# A minibinder against Basidiomycota dynein light chain

## The starting interface

The starting design was an 80-residue minibinder that lay along a strand of its target, dynein light chain from Basidiomycota. Nothing was measured experimentally; all structures and outcomes here are computational predictions.

Target sequence: MSSEALNSPPATSALSSESSSNVRSLKPVIKNVDMSEDMQSETIEIAYDALEKFSVEKDMAGHVKRTMDQKFGPTWHAVVGQRYGSYVTHETKHFIYFYLGQMAFLLWRA

Starting design: QQLRDENLEVEDVIITRVYEEEDGVRVYEAIAILENGRRVDVEVERFPGGIYVVFVEDQNVSDRLFDKILARAVEVVRQQ

Here is the predicted structure of the unmutated complex.
Amino acid sequence: MSSEALNSPPATSALSSESSSNVRSLKPVIKNVDMSEDMQSETIEIAYDALEKFSVEKDMAGHVKRTMDQKFGPTWHAVVGQRYGSYVTHETKHFIYFYLGQMAFLLWRA
Amino acid sequence: QQLRDENLEVEDVIITRVYEEEDGVRVYEAIAILENGRRVDVEVERFPGGIYVVFVEDQNVSDRLFDKILARAVEVVRQQ
């Protein structure tokens, strides 16, 4: 966990191939979803972008939430982390719960 | 050998701080006190529409104990 990475490369120029591709090689694992496939794809793209740009889970969540609000209208909520659980008293619309690697993304529209 | 904490029970969950964030989100910081005296930091985020998300800060908590902490923490927060 702590050793991130600095994988910087070896990285040198052979590296042009490594720019965002490490994150984008993670295969999404969708655990639960209630949204169109087009929206799923856009949401997962936003999550990849968050993983590339931020290292703090709260910053990732903020980025995802704000981008979803901009693209699809308010009001979205996003939770990002490696270990949390949820309790829901009724079903919501426009909902997705998925993993990229060990990072879990939970989004829904209020 | 099983995980050492799978049979521990949660004695109490005590809310230590409450604050609000944007969009109707209320955040509860809390401490779960286990029957053996161990304390585990917990955060519950309460969202509009009856959605609660529980974070447990201690990575040494087994899945079974996590579920017990989550259930009790949600119950305590719902009574607020």
């Amino acid at each position: 966990m702590s050793s991130e990475a600095l994988n910087s490369p070896p990285a040198t120029s052979a590296l042009s191939s490594e720019s965002s591709s490490n994150v984008r090689s993670l295969k999404p694992v969708i655990k639960n979803v209630d949204m169109s496939e087009d929206m799923q794809s856009e949401t997962i793209e936003i999550a990849y972008d968050a993983l590339e740009k931020f290292s703090v889970e709260k910053d990732m969540a903020g980025h995802v939430k704000r981008t979803m609000d901009q693209k699809f209208g308010p009001t979205w909520h996003a939770v990002v982390g490696q270990r949390y659980g949820s309790y829901v008293t009724h079903e919501t619309k426009h909902f997705i719960y998925f993993y990229l690697g060990q990072m879990a993304f939970l989004l829904w529209r209020a | 050998q099983q995980l050492r904490d799978e049979n521990l029970e949660v004695e109490d969950v005590i809310i230590t701080r409450v604050y609000e964030e944007e969009d109707g989100v209320r955040v509860y910081e809390a401490i779960a006190i286990l029957e053996n005296g161990r304390r585990v930091d917990v955060e519950v985020e309460r969202f509009p529409g009856g959605i609660y998300v529980v974070f447990v800060e201690d990575q040494n908590v087994s899945d079974r104990l996590f579920d017990k902490i989550l259930a009790r923490a949600v119950e305590v927060v719902r009574q607020q």

Binder strand 4 paired with the target through backbone hydrogen bonds, from G50, Y52 and V54 to target T89, Y87 and G85 respectively. Binder F47, I51, V53 and F55 covered a largely hydrophobic patch that included target H77, V79, Y84, V88 and W108. From helix 2, binder F66, L70, V74 and R78 rested along the target's R83 to Y87 stretch. Salt bridges linked binder D23 to target K65, binder E43 and E45 to target K58, and binder D63 to target R83.

## Strand 4 and its surroundings

In step 1, I51->V + Q59->E was predicted to bind more strongly than the starting design. The shorter side chain on strand 4 kept its packing against target V88 and W108 but no longer reached T92 in this model. Binder loop position 59 only grazed target R83, before and after. These contacts did not explain the gain. Both mutations were carried forward, and the variant became the current lead.

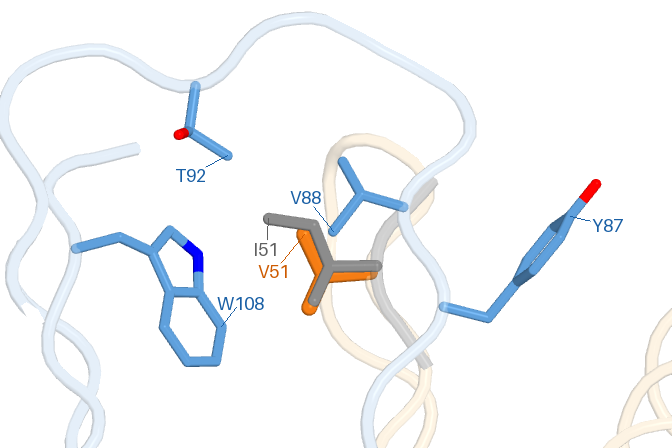
I51->V beside target V88, T92 and W108, with the old side chain gray, the new one orange and target residues blue. In every panel, a dashed line is a polar contact in that particular model; the text counts only contacts that most of the models share.

For the step 2 variant, V54->T + F55->L + E59->D + R78->Y, predicted binding deteriorated sharply, and the current lead was kept. The variant could not be placed reliably, so its contacts were unknown. Binder F55 had covered target V79 and Y84, and binder R78 had hydrogen-bonded to target Y87. Losing the ring at 55 while also altering the strand-pairing residue 54 may have loosened the middle of the interface.

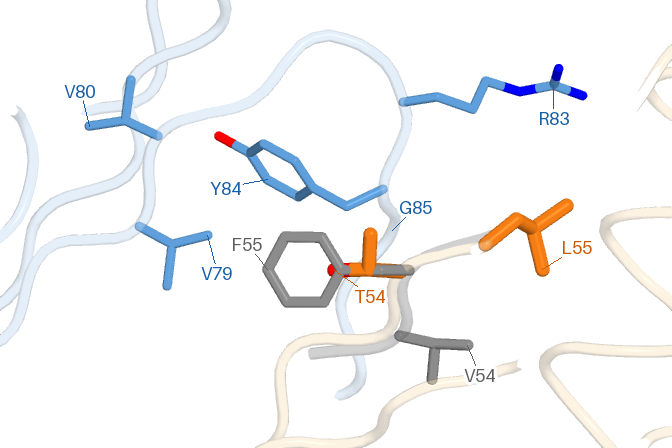
F55->L and V54->T near target V79, Y84 and G85, with the variant laid onto the earlier design's pose.

In step 3, the V53->L + V54->K + F55->V + V61->M form was predicted to perform far worse than the current lead and was dropped. No dependable binding position emerged. Binder V53 and F55 had shared target V79 and Y84, while the backbones of binder V54 and V61 had bonded to target G85 and R83. A longer side chain at 53 and a much smaller one at 55 may have spoiled that fit.

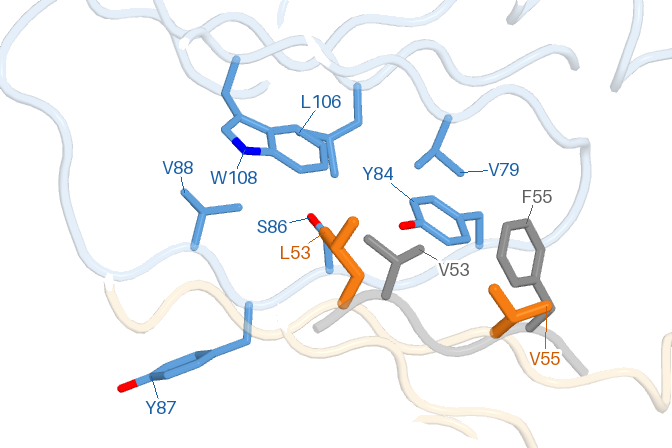
V53->L and F55->V with target V79, Y84, L106 and W108.

The computed outcome of step 4, F47->S + G50->Y + V53->M + V74->Y, was a greatly destabilized complex, and nothing was retained. The arrangement of the chains was uncertain. Serine probably could not replace the ring of binder F47 against target H77, V79 and W108. A bulky tyrosine may also have been hard to accommodate at binder position 50, where glycine had bonded to the backbone of target T89.

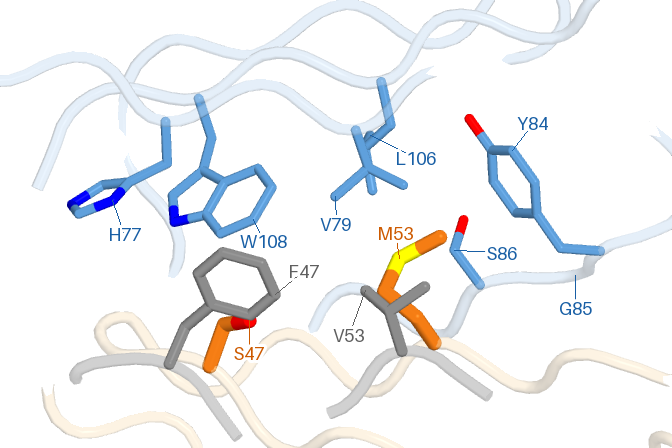
V53->M and F47->S with target H77, V79, Y84 and W108.

Due to D23->Y + Y52->F in step 5, the modelled interaction was undermined, so the current lead stayed. Binder F52 preserved the backbone bond and packing with target Y87. In the loop, binder Y23 merely leaned on target K65, where aspartate had formed a salt bridge, and the bridge from binder E43 to target K58 also disappeared. Lost charge pairing seemed a likelier cause than the missing hydroxyl at 52.

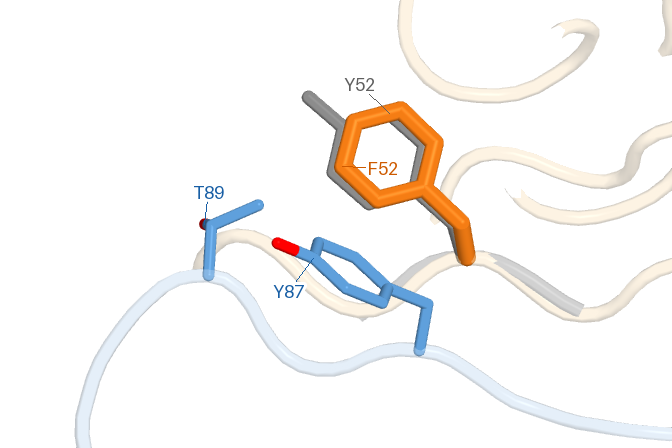
Y52->F beside target Y87 and T89, with the old binder laid onto the new pose.

## Helix 2 and the turn between strands 3 and 4

All told, the step 6 variant, N7->G + F47->Y + L70->F + R78->M, was predicted to bind more strongly. On helix 2, binder F70 spread across target G85, S86 and Y87, whereas leucine had reached only G85. A glycine leaves the target backbone exposed, which may suit a broad, flat ring. Binder Y47, on strand 3, kept its contacts with target H77, V79 and W108. Binder M78 still lay against target Y87 but gave up the hydrogen bond, and binder G7 had no lasting contact. All four mutations entered the current lead, with their separate contributions unknown.

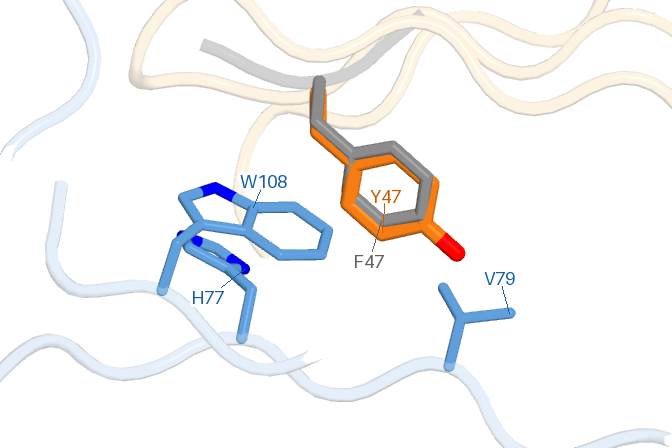
F47->Y with target H77, V79 and W108, with the old binder laid onto the new pose.

Step 7 set Y47->F + P48->K against the current lead: predicted binding was much weaker, and the pair was discarded. Binder F47 touched the same residues as the tyrosine. In the adjoining loop, binder P48 had rested on target H77 and made a backbone hydrogen bond to target W108, whereas lysine held no steady contact. Binder S62 also lost its bond to target R83. Proline's rigid ring may have helped shape the turn.

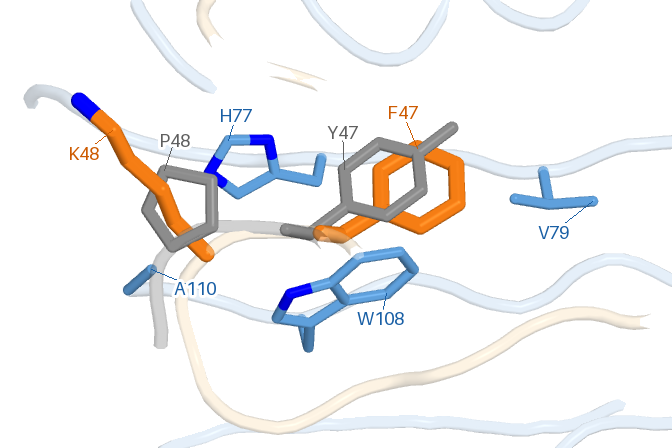
Y47->F and P48->K with target H77, V79, W108 and A110.

For V51->S + S62->G in step 8, binding was expected to deteriorate greatly, and neither mutation was kept. Binder S51 hydrogen-bonded to target W108 but left target V88 and T92, which valine touched in the current lead. The loop at binder position 62 let go of target R83. The binder shifted, gaining a salt bridge from its E43 to target R83 but losing the bonds from its G50 to target T89. The new polar contacts apparently could not make up for lost packing and strand pairing.

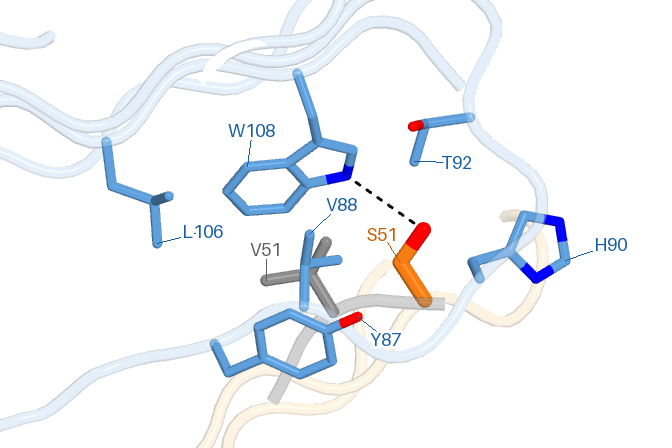
V51->S with target V88, T92, L106 and W108.

In step 9, the E6->T + E21->H + Y47->M + P48->S form performed far worse than the current lead in the predictions and was set aside. Binder positions 6 and 21 had no persistent target contact in either form. Binder M47 still reached target V79 and W108, and binder S48 kept the backbone bond to W108, but neither covered target H77. Binder S62 and D63 also released target R83. The rings at 47 and 48 may have suited the flat histidine better.

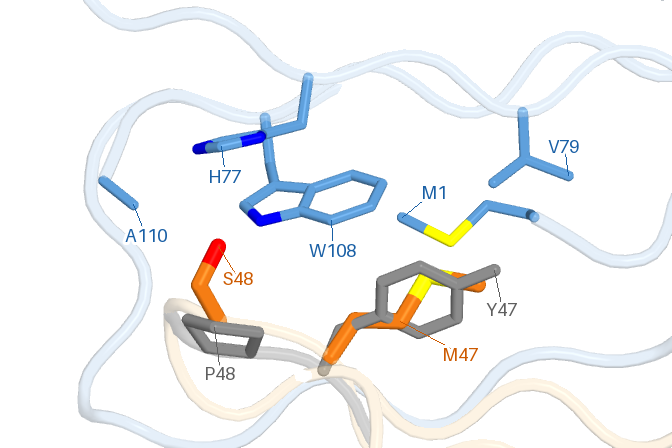
Y47->M and P48->S near target H77, V79 and W108, with the old binder laid onto the new pose.

The predicted outcome of step 10, Y47->W + G49->S + Y52->W + V53->I, was a much less stable complex, leaving the current lead in place. Binder I53 added packing against target L106 and W108, and binder W52 held on to target Y87. However, binder W47 lost target V79, binder S49 lost backbone pairing with target T92 while bonding to W108, and helix 2 shed some packing. The larger side chains may have kept the binder from seating evenly.

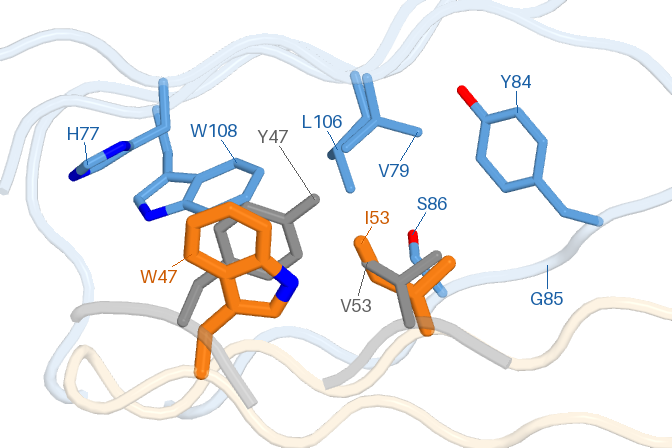
V53->I and Y47->W with target H77, V79, Y84, L106 and W108.

## The edges near target R83 and E91

Due to Q2->R + D41->P in step 11, the computed interaction was reinforced, and both mutations joined the current lead. Neither original residue had made steady contact with the target, nor did the new proline on strand 3. Binder R2, on helix 1, came close to target R83, a pairing of like charges that would normally be unfavorable. The contacts offered no explanation for the improvement.

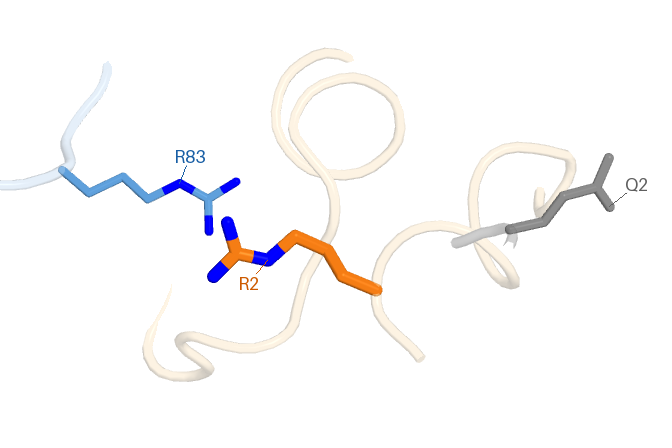
Q2->R near target R83, with the old binder laid onto the new pose.

All told, the step 12 variant, G49->A + G50->K, was predicted to bind about as well as the current lead, and it was not adopted. The binder's glycines had made backbone bonds to target T92 and T89. Binder A49 instead bonded to target T89 and nestled against E91, T92 and A110, while binder K50 formed a salt bridge with target E91. The new side-chain contacts may have roughly offset the lost backbone pairing.

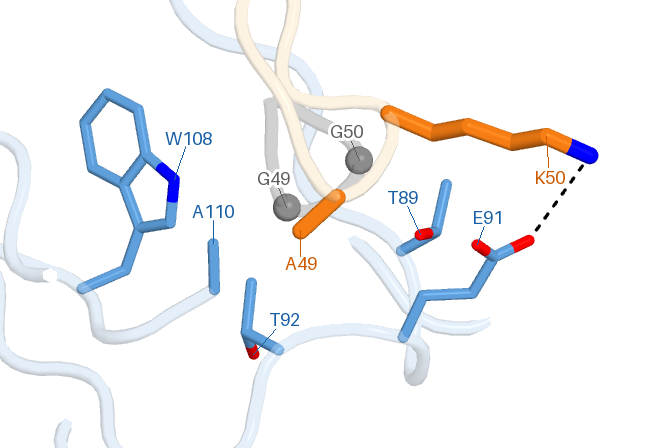
G49->A and G50->K near target T89, E91, T92 and A110, with the old binder laid onto the new pose.

## The surfaces around target H77, W108 and G85

Step 13 compared P48->W + V51->F + F55->Y + F66->M with the current lead: modelled binding was far weaker, and the variant was rejected. It had no trustworthy placement on the target. Binder P48 and V51 had both sat against target W108, so large aromatics there may have crowded the site. The variant also lacked the ring of binder F66, which had covered target R83, Y84 and G85.

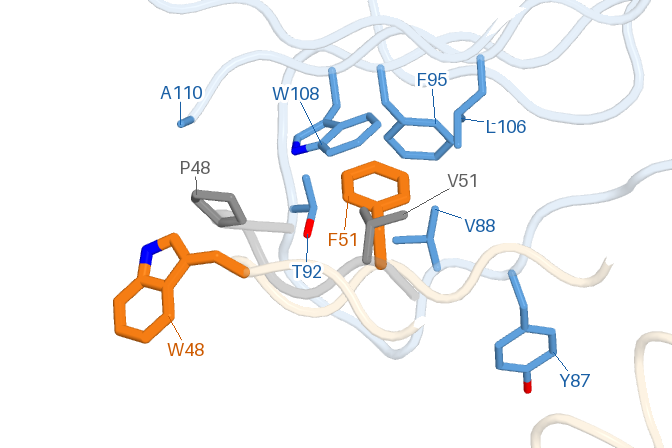
V51->F and P48->W with target V88, T92, W108 and A110.

For Y47->F + E59->Q in step 14, predicted binding deteriorated steeply, and the current lead was unchanged. Both mutations restored starting residues. Binder F47 still met target H77, V79 and W108, and binder Q59 brushed target R83 as glutamate had, so the contacts did not account for the loss. Together with step 7, this suggested a role for the tyrosine hydroxyl, although neither step changed position 47 alone.

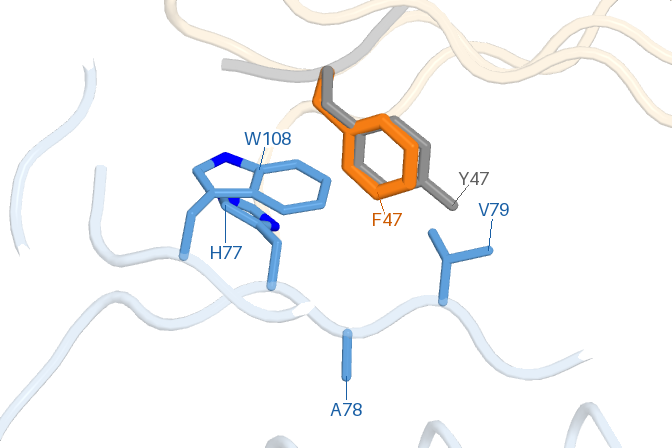
Y47->F with target H77, A78, V79 and W108.

In step 15, the P48->Y + Y52->F form was expected to perform much worse than the current lead and was not taken forward. Binder F52 again preserved its contacts with target Y87. Binder Y48 lost the proline's hold on target H77 and W108, and the neighboring Y47 also came off H77. Binder V56 gained a backbone bond to target R83, but binder S62 lost its own, and binder E45 parted from target K58. A distorted turn was again a plausible cause.

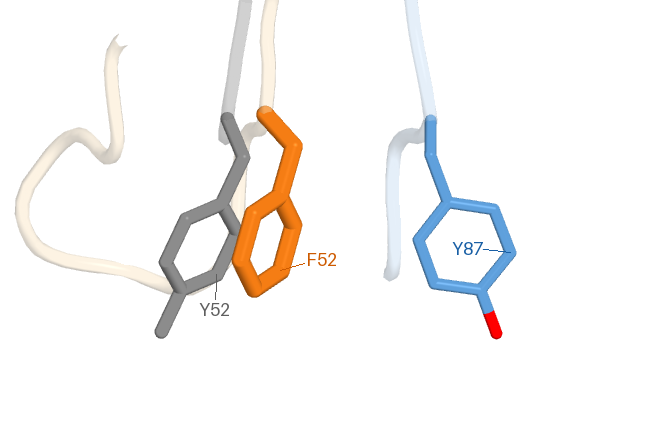
Y52->F beside target Y87.

The modelled outcome of step 16, Y47->V + V54->T + V61->D + F70->N, was a severely destabilized complex, and the mutations were discarded. The binder's position was too uncertain to assign contacts. Valine and asparagine removed the rings that had covered the target's H77 patch and its G85 to Y87 stretch, which probably cost packing. The changes at binder positions 54 and 61, whose backbones had bonded to the target, could also have contributed.

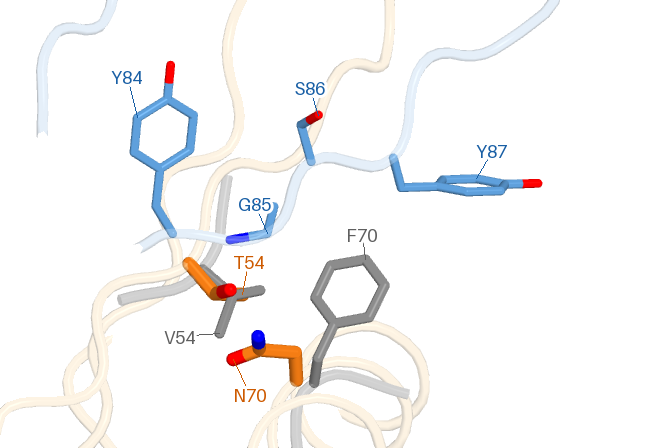
F70->N and V54->T near target Y84, G85, S86 and Y87, with the variant laid onto the earlier design's pose.

Due to G49->Q + S62->R + F66->Y + F70->L in step 17, the predicted interaction was badly undermined, and the current lead was retained. Binder Q49 exchanged backbone bonds to target T92 for contacts with W108 and A110. Binder R62 lay against the like-charged target R83 without the former hydrogen bond. On helix 2, Y66 bonded to target G85 but left R83, and binder L70 touched only target S86. Binder Y47 and P48 also slipped off target H77, suggesting a poorer fit at both ends of the paired strand.

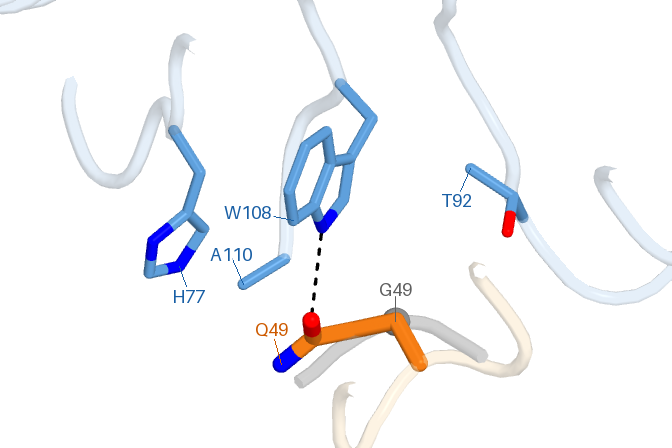
G49->Q with target H77, T92, W108 and A110.

All told, the step 18 variant, E45->K + Y47->F + G49->Y + E59->K, was computed to bind far more weakly and was dropped. Reversing the charge at binder position 45 removed the salt bridge to target K58, and binder K59 had no steady contact. Binder Y49 touched target A110 but lost the backbone bonds to T92, while binder F47 kept the tyrosine's partners. Replacing acids with lysines near target K58 and R83 probably compounded the disruption of the turn.

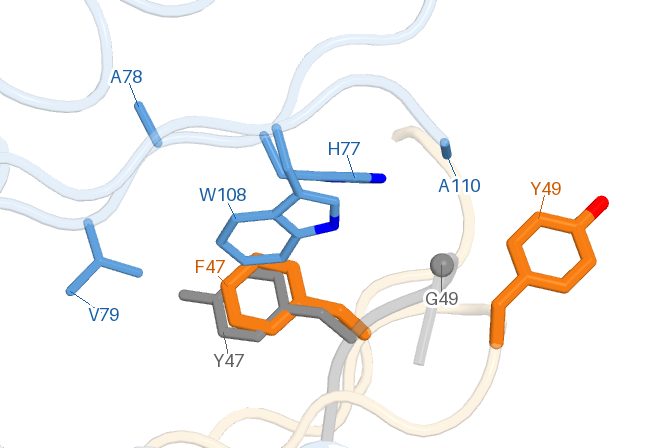
Y47->F and G49->Y with target H77, V79, W108 and A110.

## The interface as a whole

The best design came from step 11 and carried Q2->R + N7->G + D41->P + F47->Y + I51->V + Q59->E + L70->F + R78->M. It was predicted to bind far better than the starting design, and its interface was modelled with confidence.

Final design: QRLRDEGLEVEDVIITRVYEEEDGVRVYEAIAILENGRRVPVEVERYPGGVYVVFVEDENVSDRLFDKIFARAVEVVMQQ

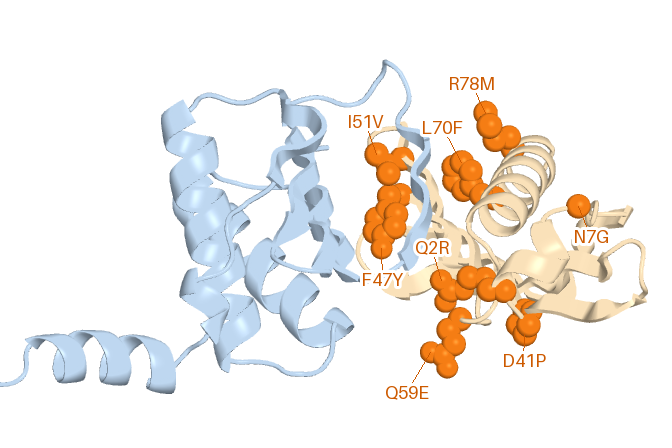
The final complex, with the target pale blue, the binder pale orange and side chains that differ from the start as orange spheres.

The predictions favored a binder strand paired with target G85, Y87 and T89 through the backbones of positions 54, 52 and 50. They favored compact hydrophobic side chains at binder 51 and 53, aromatics at 52 and 55, and tyrosine followed by proline at 47 and 48, facing target H77 and W108. Glycines suited binder 49 and 50, although alanine with lysine did about as well. On helix 2, the preferred designs had phenylalanines at 66 and 70 over target G85, with V74 and M78 against target Y87. Acidic residues at binder 45 and 63 met target K58 and R83, and the backbone of binder 61 and 62 also held R83.

Because mutations always came in groups, these preferences remained inferences. The predictions argued against shrinking or replacing the ring at binder 47, removing the proline at 48 or the ring at 70, placing polar or bulky residues at 51 or large ones at 49, and giving up acids that faced the target's lysines.